A tyrosine on one of the target's helices is the landmark of this binding site, with a leucine one turn away and a loop running up to them. The target is a Gp49 family protein from Bilophila, possibly a single domain of it, and the binder is a nanobody.

Target sequence: MSDLKTYIGVKRIQAEPQERNGKPGYRVIYGPDGYESWSPKDVFEAAYLPISRPDRLMVDDINDFINASDVHVEKRGEKSTLVEIEFPTGWKDYEVSSCVDPANYDEELGKQYALANIASRLWKTLGFVLQWADHGLKTT

Starting nanobody: QVQLVESGGGLVQAGGSLRLSCAASGSDISTYNMGWYRQAPGKQRELVAAISTKSKTLYADSVKGRFTLSRDNAKNTVYLQMNSLKPEDTAVYYCNVLLGLEYWGQGTQVTVSS

This is the structural model for those sequences.
Amino acid sequence: MSDLKTYIGVKRIQAEPQERNGKPGYRVIYGPDGYESWSPKDVFEAAYLPISRPDRLMVDDINDFINASDVHVEKRGEKSTLVEIEFPTGWKDYEVSSCVDPANYDEELGKQYALANIASRLWKTLGFVLQWADHGLKTT
Amino acid sequence: QVQLVESGGGLVQAGGSLRLSCAASGSDISTYNMGWYRQAPGKQRELVAAISTKSKTLYADSVKGRFTLSRDNAKNTVYLQMNSLKPEDTAVYYCNVLLGLEYWGQGTQVTVSS
Repeated sequence: MSDLKTYIGVKRIQAEPQERNGKPGYRVIYGPDGYESWSPKDVFEAAYLPISRPDRLMVDDINDFINASDVHVEKRGEKSTLVEIEFPTGWKDYEVSSCVDPANYDEELGKQYALANIASRLWKTLGFVLQWADHGLKTT
Repeated sequence: QVQLVESGGGLVQAGGSLRLSCAASGSDISTYNMGWYRQAPGKQRELVAAISTKSKTLYADSVKGRFTLSRDNAKNTVYLQMNSLKPEDTAVYYCNVLLGLEYWGQGTQVTVSS
């Protein structure tokens, strides 16, 4: 009888584009020991995204993540803007912005307001991932 | 580059009012949607109010009906009128263009005592 358990983990790596045997891909460097591998482009890009600094997220990283996402905007009723975003991971998030007076409705303002709130949540979410990737789990 | 300076904060008792100003220089903000954010100690910065280039406004639910955002494009300035202040409104308040700026000014401290 199998005693397998499921685990997850996250890694921070360095990589550069590198063709191998006529195939596009990446040369991947793990940790300070310099262990290397090569990954096909499609496999690598399904698992990793670039960050602008090794030790913190920057505004450009958040904006890049949003720009890589699918954003849908709908007017709901006379005064509300619904924003649905599907991140590159397939995870979805939602925001609704509403004005009090329908005469204040502005779809672009509502979209920007909603995306600003989504971005605030992404700072927390991706910051958690980066902390894990950079420092691992505490050991006692 | 746009330079933004927040002012008008202070200490006030619950139920009181303050008017914050955001003076811009270095660029004409009349073409930008603008927002006010706040950050309490130990918390993430949050968007509380936004105003469009046509002076249309949106507010976070926590401040709706109490805060009023306006702009005076001739003075290149945005104002946040804060009424019926509560202790949970205590924070450093910042203005900025909606989305896309790394730079944050020093902000202006608002402290609401019970």

Residues are numbered sequentially along each chain, without an antibody numbering scheme. All structures and changes in binding are a computer model's predictions, and none is measured.

At the start, which is the first lead, binder Leu47, Ala50 and Leu58 gather around that tyrosine, target Tyr113, and the backbone of binder Ala60 hydrogen-bonds to it. CDR1 and CDR2 cover target Leu109, with CDR2 extending to the loop around target Asn104. CDR3 reaches from target Gln112 across to target Met58 and Val59.

## Design 1: positions 56 and 102

Lys56Trp/Glu102Ile replaces two charged residues with hydrophobic ones. In CDR2, Lys56 hydrogen-bonds to the backbone of target Ala103 and lies against target Asn104 and Asp106; in CDR3, Glu102 rests on target Met58 and Val59. The design ranks far lower, with no reliable binding pose. Tryptophan may suit that polar, acidic loop poorly, though either swap could be responsible.

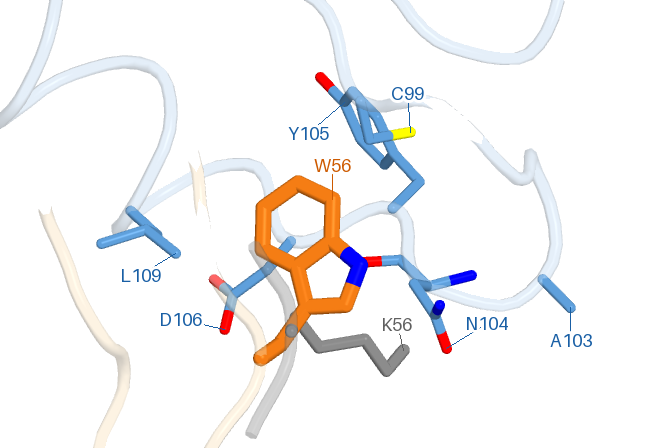
Lys56Trp beside target Ala103, Asn104 and Asp106, with the old side chain gray, the new one orange and target residues blue. Each close-up shows one of several predicted models, with close polar atoms joined by dashes; only those that persist from model to model count as bonds in the text.

## Design 2: all three CDRs

Next comes Asn33Asp/Ser52Lys/Thr57Asp/Leu99Tyr. Asn33 hydrogen-bonds to target Gln112 and, like Ser52, touches target Leu109. Thr57 only grazes the target, while Leu99 lies on target Leu115 and Ala116. This combination ranks far below the current lead, and the model cannot place it with confidence. Three new charges around the hydrophobic target Leu109 are a plausible cause.

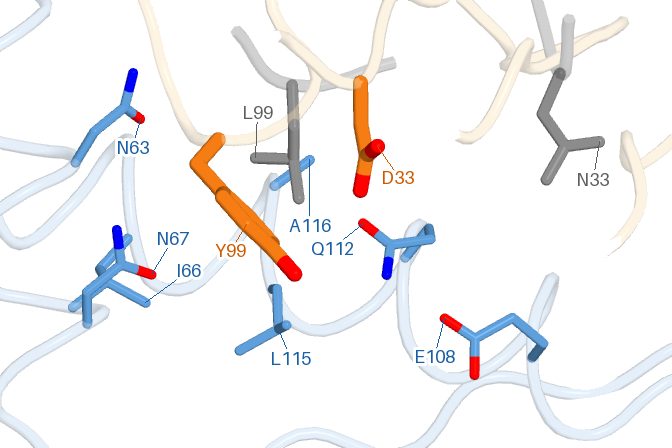
Leu99Tyr and Asn33Asp with target Glu108, Gln112, Leu115 and Ala116.

## Design 3: larger side chains

Ser52Phe/Thr57Leu/Tyr59Trp/Leu98Tyr enlarges four residues. Ser52 contacts target Leu109, Leu98 contacts target Gln112, and Thr57 and Tyr59 skim the surface. The ranking drops sharply and no dependable pose emerges. The added bulk may not fit against the target helix, but no single swap can be blamed.

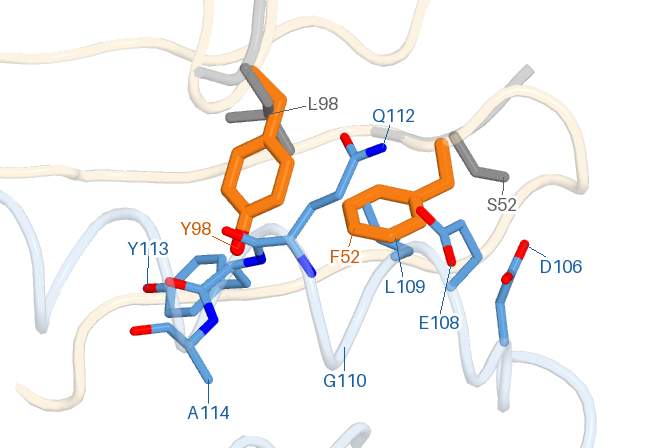
Leu98Tyr and Ser52Phe overlaid on the earlier design's pose, near target Leu109, Gln112 and Tyr113.

## Design 4: position 101

Leu101Tyr changes a CDR3 residue that only brushes target Val59. It ranks about level with the current lead and is not kept. The tyrosine makes the same faint contact, so the ring seems to find nothing more to grip.

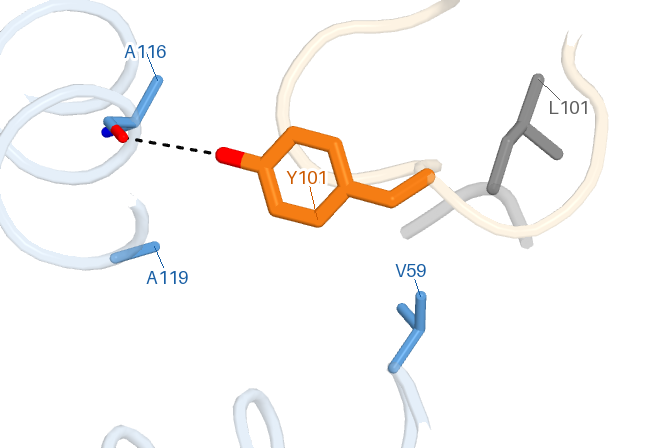
Leu101Tyr near target Val59, Ala116 and Ala119.

## Design 5: position 33

Asn33His alters the CDR1 residue that touches target Leu109 and hydrogen-bonds to target Gln112. The design ranks higher and becomes the current lead. His33 lies against both residues without the hydrogen bond. Its flat ring probably covers the leucine better while staying polar enough for the glutamine.

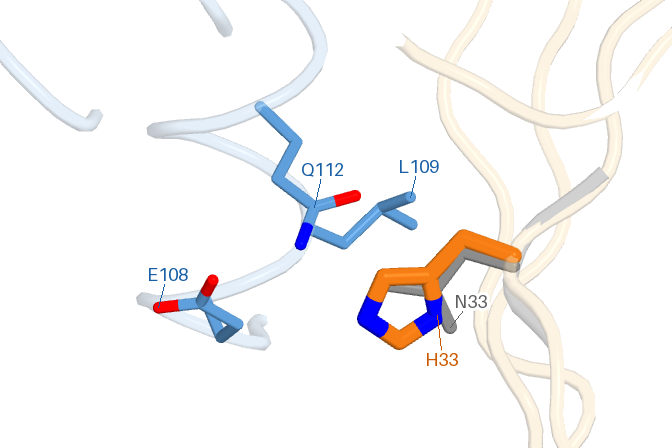
Asn33His with target Glu108, Leu109 and Gln112.

## Design 6: positions 56 and 99

Lys56Arg/Leu99Asp changes the lysine bonded to the backbone of target Ala103 and the leucine lying on target Leu115 and Ala116. The pair ranks lower. Arg56 keeps the lysine's contacts and adds a hydrogen bond to the backbone of target Tyr105, but Asp99 scarcely reaches target Gln112, and binder Leu58 loses touch with target Ser98. In this version of CDR3, the lost hydrophobic contact may outweigh the extra bond.

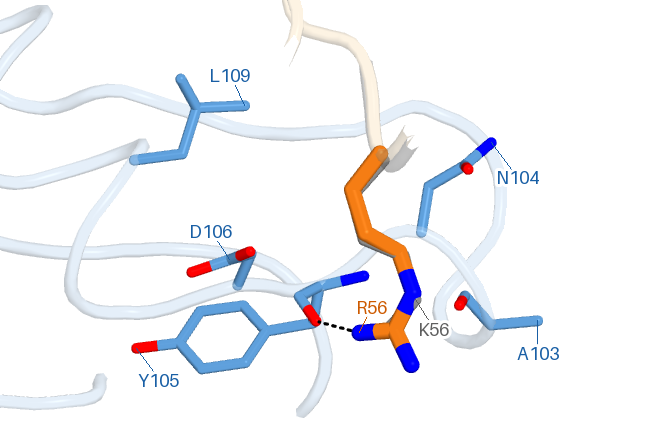
Lys56Arg with target Ala103, Asn104, Tyr105 and Asp106.

## Design 7: position 100

Gly100Tyr puts a ring on a CDR3 residue with no lasting target contact. It ranks below the current lead. Tyr100 merely grazes target Val59, so the loop may be giving up glycine's flexibility for little return.

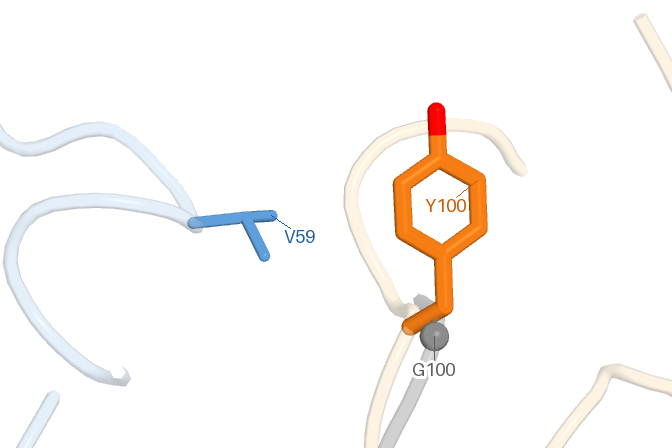
Gly100Tyr beside target Val59.

## Design 8: CDR2 and three CDR3 positions

Lys56Arg/Leu99Asp/Gly100Tyr/Glu102Met combines the swaps of designs 6 and 7 with a change to the glutamate on target Met58 and Val59. As before, Lys56 meets the target's Asn104 loop, Leu99 meets its helix, and Gly100 has no steady partner. This design ranks higher, and all four swaps pass into the current lead.

Arg56 hydrogen-bonds to the backbone of target Tyr105, and binder Ser52 gains a bond to target Asp106, although binder Leu58 and Lys64 let go of target Ser98. Asp99 and Met102 hardly touch the target. However, Tyr100 now rests on target Asn63, the backbone of binder Leu101 bonds to that asparagine, and binder Tyr103 reaches target Met58.

CDR3 appears to settle differently, perhaps helped by removing a negative charge near target Asp60. Glu102Met is the only new ingredient, but it is never tested alone, so the gain belongs to the combination.

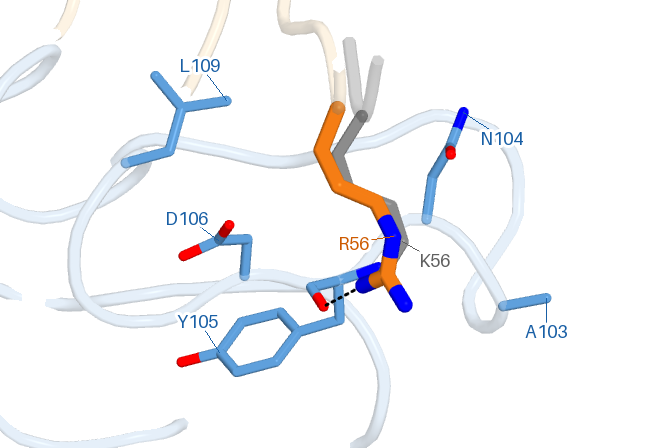
Lys56Arg alongside target Asn104, Tyr105 and Asp106.

## Design 9: a ring, a lysine and two glycines

In His33Phe/Arg56Lys/Asp99Gly/Met102Gly, the outgoing histidine lies on target Glu108 and Leu109, the arginine bonds to the backbone of target Tyr105, and the two CDR3 residues make only light contact. The result ranks lower. Phe33 keeps the histidine's partners and adds target Gln112, while Lys56 returns to target Ala103. Binder Lys64 regains its bond to target Ser98, but the contacts gained by binder Ser52, Leu101 and Tyr103 in design 8 disappear. Two glycines may loosen CDR3, suggesting that residues with little contact can still support their neighbors.

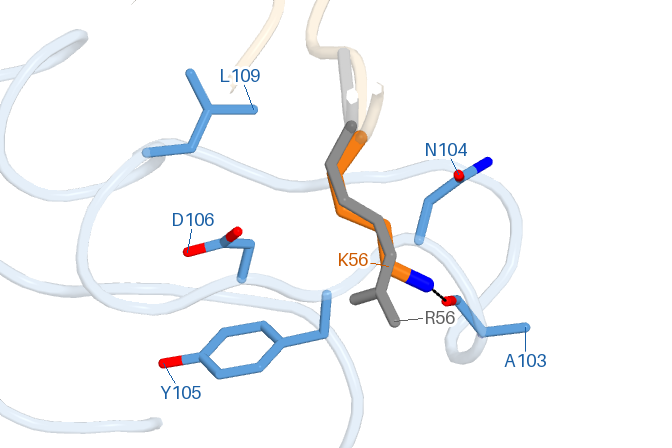
Arg56Lys with target Ala103, Asn104, Tyr105 and Asp106.

## Design 10: positions 52 and 58

Ser52Ile/Leu58Thr edits CDR2. Ser52 bonds to target Asp106 and touches target Leu109; Leu58 nestles among target Cys99, Leu109 and Tyr113. The design falls far down the ranking, without a trustworthy pose. Threonine likely covers that hydrophobic patch less well, and isoleucine may crowd the space the serine occupies.

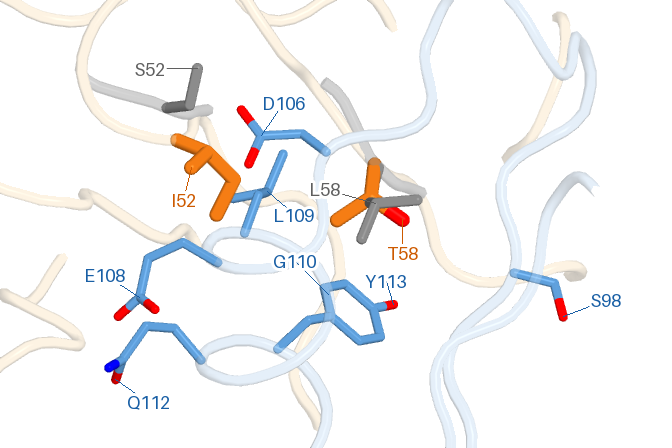
Leu58Thr and Ser52Ile superimposed on the earlier design's pose, near target Asp106, Leu109 and Tyr113.

## Design 11: CDR2 and the CDR3 contacts

Arg56Met/Leu98His/Leu101Tyr/Tyr103Arg replaces four contacting residues. Arg56 holds the target's Asn104 loop and Leu98 meets target Gln112. Leu101 touches target Val59 and bonds to target Asn63, while Tyr103 covers target Met58 through Asp60 and bonds to the aspartate. The design ranks much lower and its placement is uncertain. Methionine cannot make arginine's side-chain hydrogen bonds, and losing the tyrosine ring may weaken the other end of the interface too.

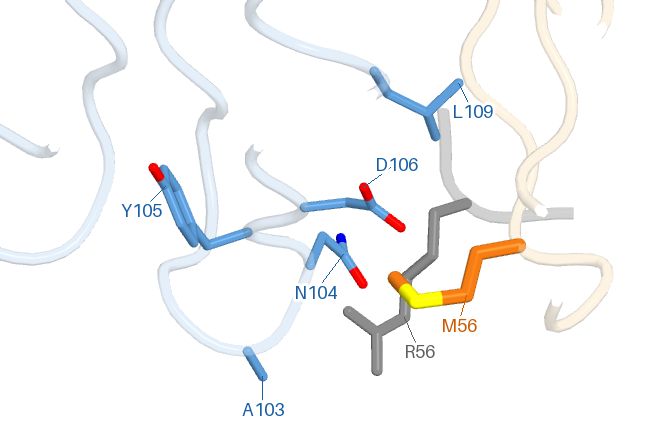
Arg56Met with target Asn104, Tyr105 and Asp106.

## Design 12: a leucine isomer

Leu101Ile moves the branch in a residue that lies on target Val59 and bonds through its backbone to target Asn63. It ranks lower than the current lead. Both contacts survive, and binder Tyr100 even adds a hydrogen bond to target Asp60, so the contacts do not explain the decline. Branching next to the backbone might strain the loop.

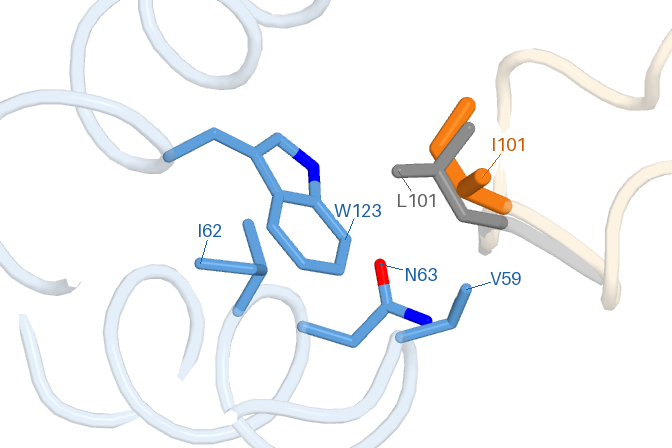
Leu101Ile with target Val59, Ile62, Asn63 and Trp123.

## Design 13: a charge at position 100

Tyr100Lys replaces the ring resting on target Asn63. The ranking is essentially unchanged, and the tyrosine stays. Lys100 lies against the same asparagine, which suggests that a long side chain can do this job without being aromatic.

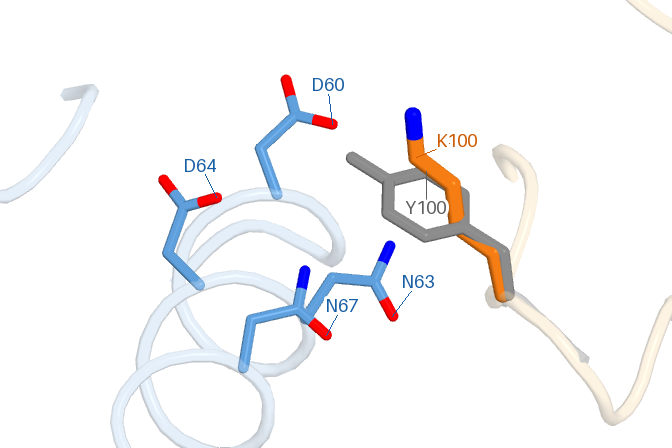
Tyr100Lys with target Asp60, Asn63, Asp64 and Asn67.

## Design 14: a ring at position 101

Leu101Phe again changes the leucine that meets target Val59 and Asn63. The design ranks lower. Phe101 keeps the backbone bond but leaves target Val59 to lie on target Asn63, Ala116 and Ala119. The new contacts apparently do not replace leucine's fit. Tyrosine makes no difference here in design 4, but that is before the CDR3 swaps, when this position hardly engages the target.

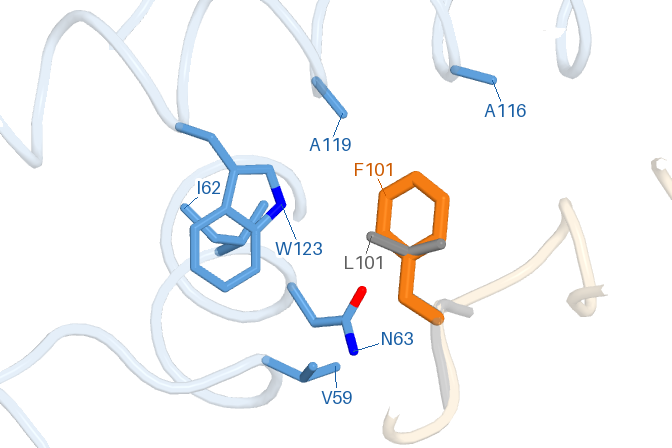
Leu101Phe among target Val59, Asn63, Ala116 and Ala119.

## Design 15: four hydrophobic swaps

Ser52Leu/Thr57Ile/Tyr100Met/Tyr103Phe removes four hydroxyl groups. Ser52 bonds to target Asp106 and Tyr103 to target Asp60; Tyr100 rests on target Asn63, and Thr57 brushes target Asn104 and Leu109. This one ranks far lower, with no convincing pose. Two target aspartates lose their hydrogen-bond partners and position 52 grows again, so either lost polarity or crowding could be at work.

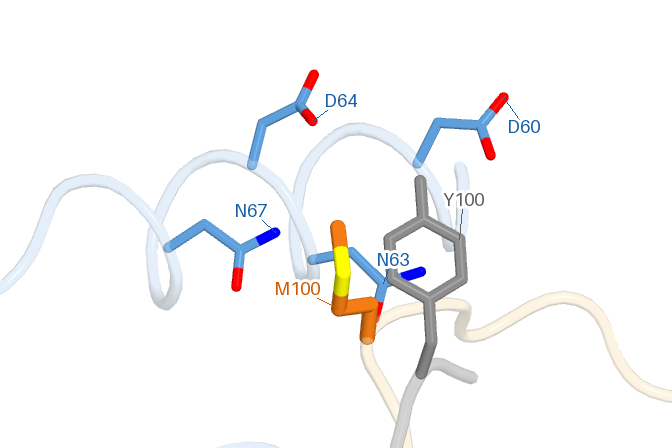
Tyr100Met laid over the earlier design's pose, near target Asp60, Asn63, Asp64 and Asn67.

## Design 16: positions 33, 58, 98 and 100

His33Arg/Leu58Asn/Leu98Val/Tyr100Ser changes the histidine on target Glu108 and Leu109, the leucine against target Cys99, Leu109 and Tyr113, and the CDR3 residues on target Gln112 and Asn63. The design ranks far beneath the current lead, and the model settles on no firm arrangement. As in design 10, a polar residue at 58 may leave the hydrophobic patch poorly covered, though the other swaps could contribute.

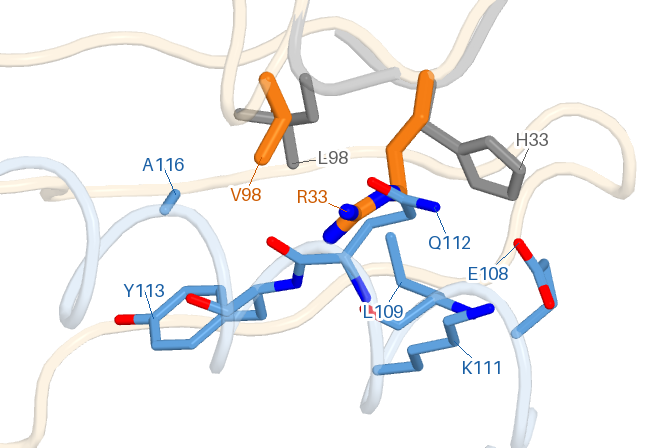
His33Arg and Leu98Val overlaid on the earlier design's pose, near target Glu108, Leu109 and Gln112.

## Design 17: positions 52 and 59

Ser52Gly/Tyr59Gly strips two side chains from CDR2. Ser52 bonds to target Asp106 and touches target Leu109, while Tyr59 grazes target Tyr113. The design ranks higher and takes over as the current lead. Gly52 loses the hydrogen bond, and the glycines only skim target Leu109 and Tyr113, so no new contact explains the gain. Extra room or flexibility may let CDR2 sit more comfortably, but the two swaps cannot be separated.

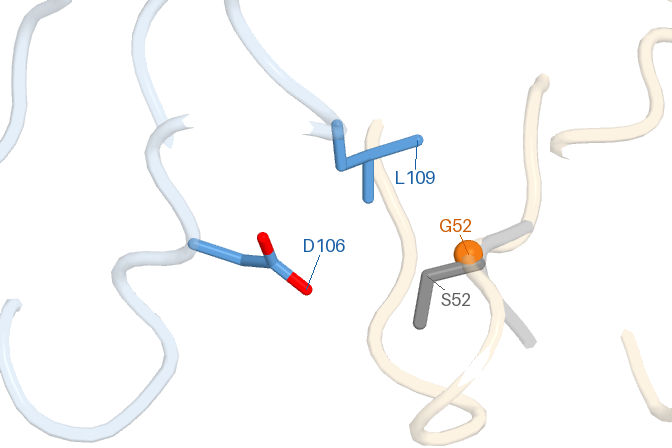
Ser52Gly beside target Asp106 and Leu109.

## Design 18: position 31

Thr31Lys changes a CDR1 residue with no steady hold on the target. It ranks about the same and is not carried forward. The lysine also finds no lasting partner, probably because this position is too far from the interface.

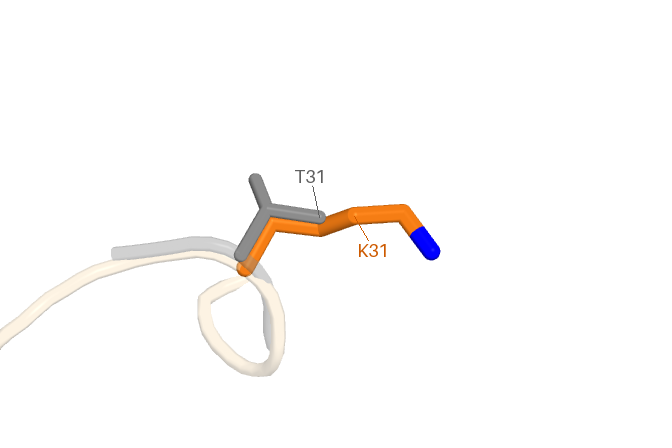
Thr31Lys, with no target residue close enough to be drawn.

## What the target wants

The best overall is design 17, which carries Asn33His/Ser52Gly/Lys56Arg/Tyr59Gly/Leu99Asp/Gly100Tyr/Glu102Met. It ranks far higher than the start, and its predicted interface is confident.

Final nanobody: QVQLVESGGGLVQAGGSLRLSCAASGSDISTYHMGWYRQAPGKQRELVAAIGTKSRTLGADSVKGRFTLSRDNAKNTVYLQMNSLKPEDTAVYYCNVLDYLMYWGQGTQVTVSS

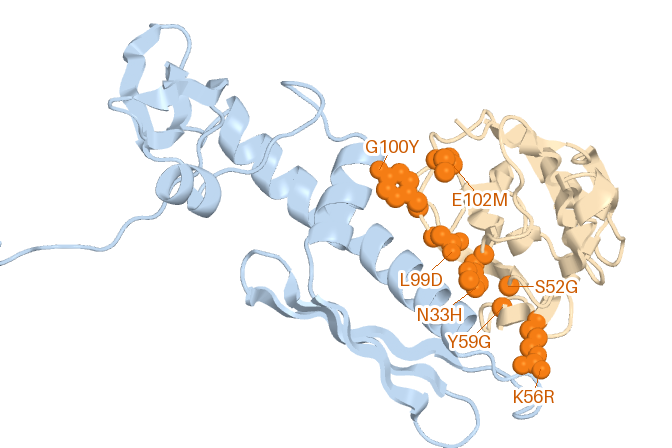
The whole final complex, with the target pale blue, the binder pale orange and side chains that differ from the start as orange spheres.

The predictions favor a hydrophobic center, with binder Leu47, Ala50 and Leu58 around target Tyr113 and the backbone of binder Ala60 bonded to it. Along the same helix, they favor histidine at binder position 33, against target Glu108, Leu109 and Gln112, with binder Leu98 beside the glutamine. At binder position 56, arginine or lysine offers a positive charge near target Asp106 and a hydrogen bond to that loop's backbone.

In CDR3, the model prefers Leu101 on target Val59, with its backbone bonded to target Asn63, over isoleucine or phenylalanine. Binder Tyr103 covers target Met58 and Val59 and bonds to target Asp60. Binder position 100 accepts tyrosine or lysine once its neighbors have changed, so the CDR3 swaps are best carried over as a set, together with Arg56.

The predictions also favor keeping binder position 52 small, since every design that enlarges it ranks far lower. The same warning applies to polar residues at 58, hydrophobic ones at 56 and replacements for Leu98 or Tyr103, although all of these are seen only alongside other swaps.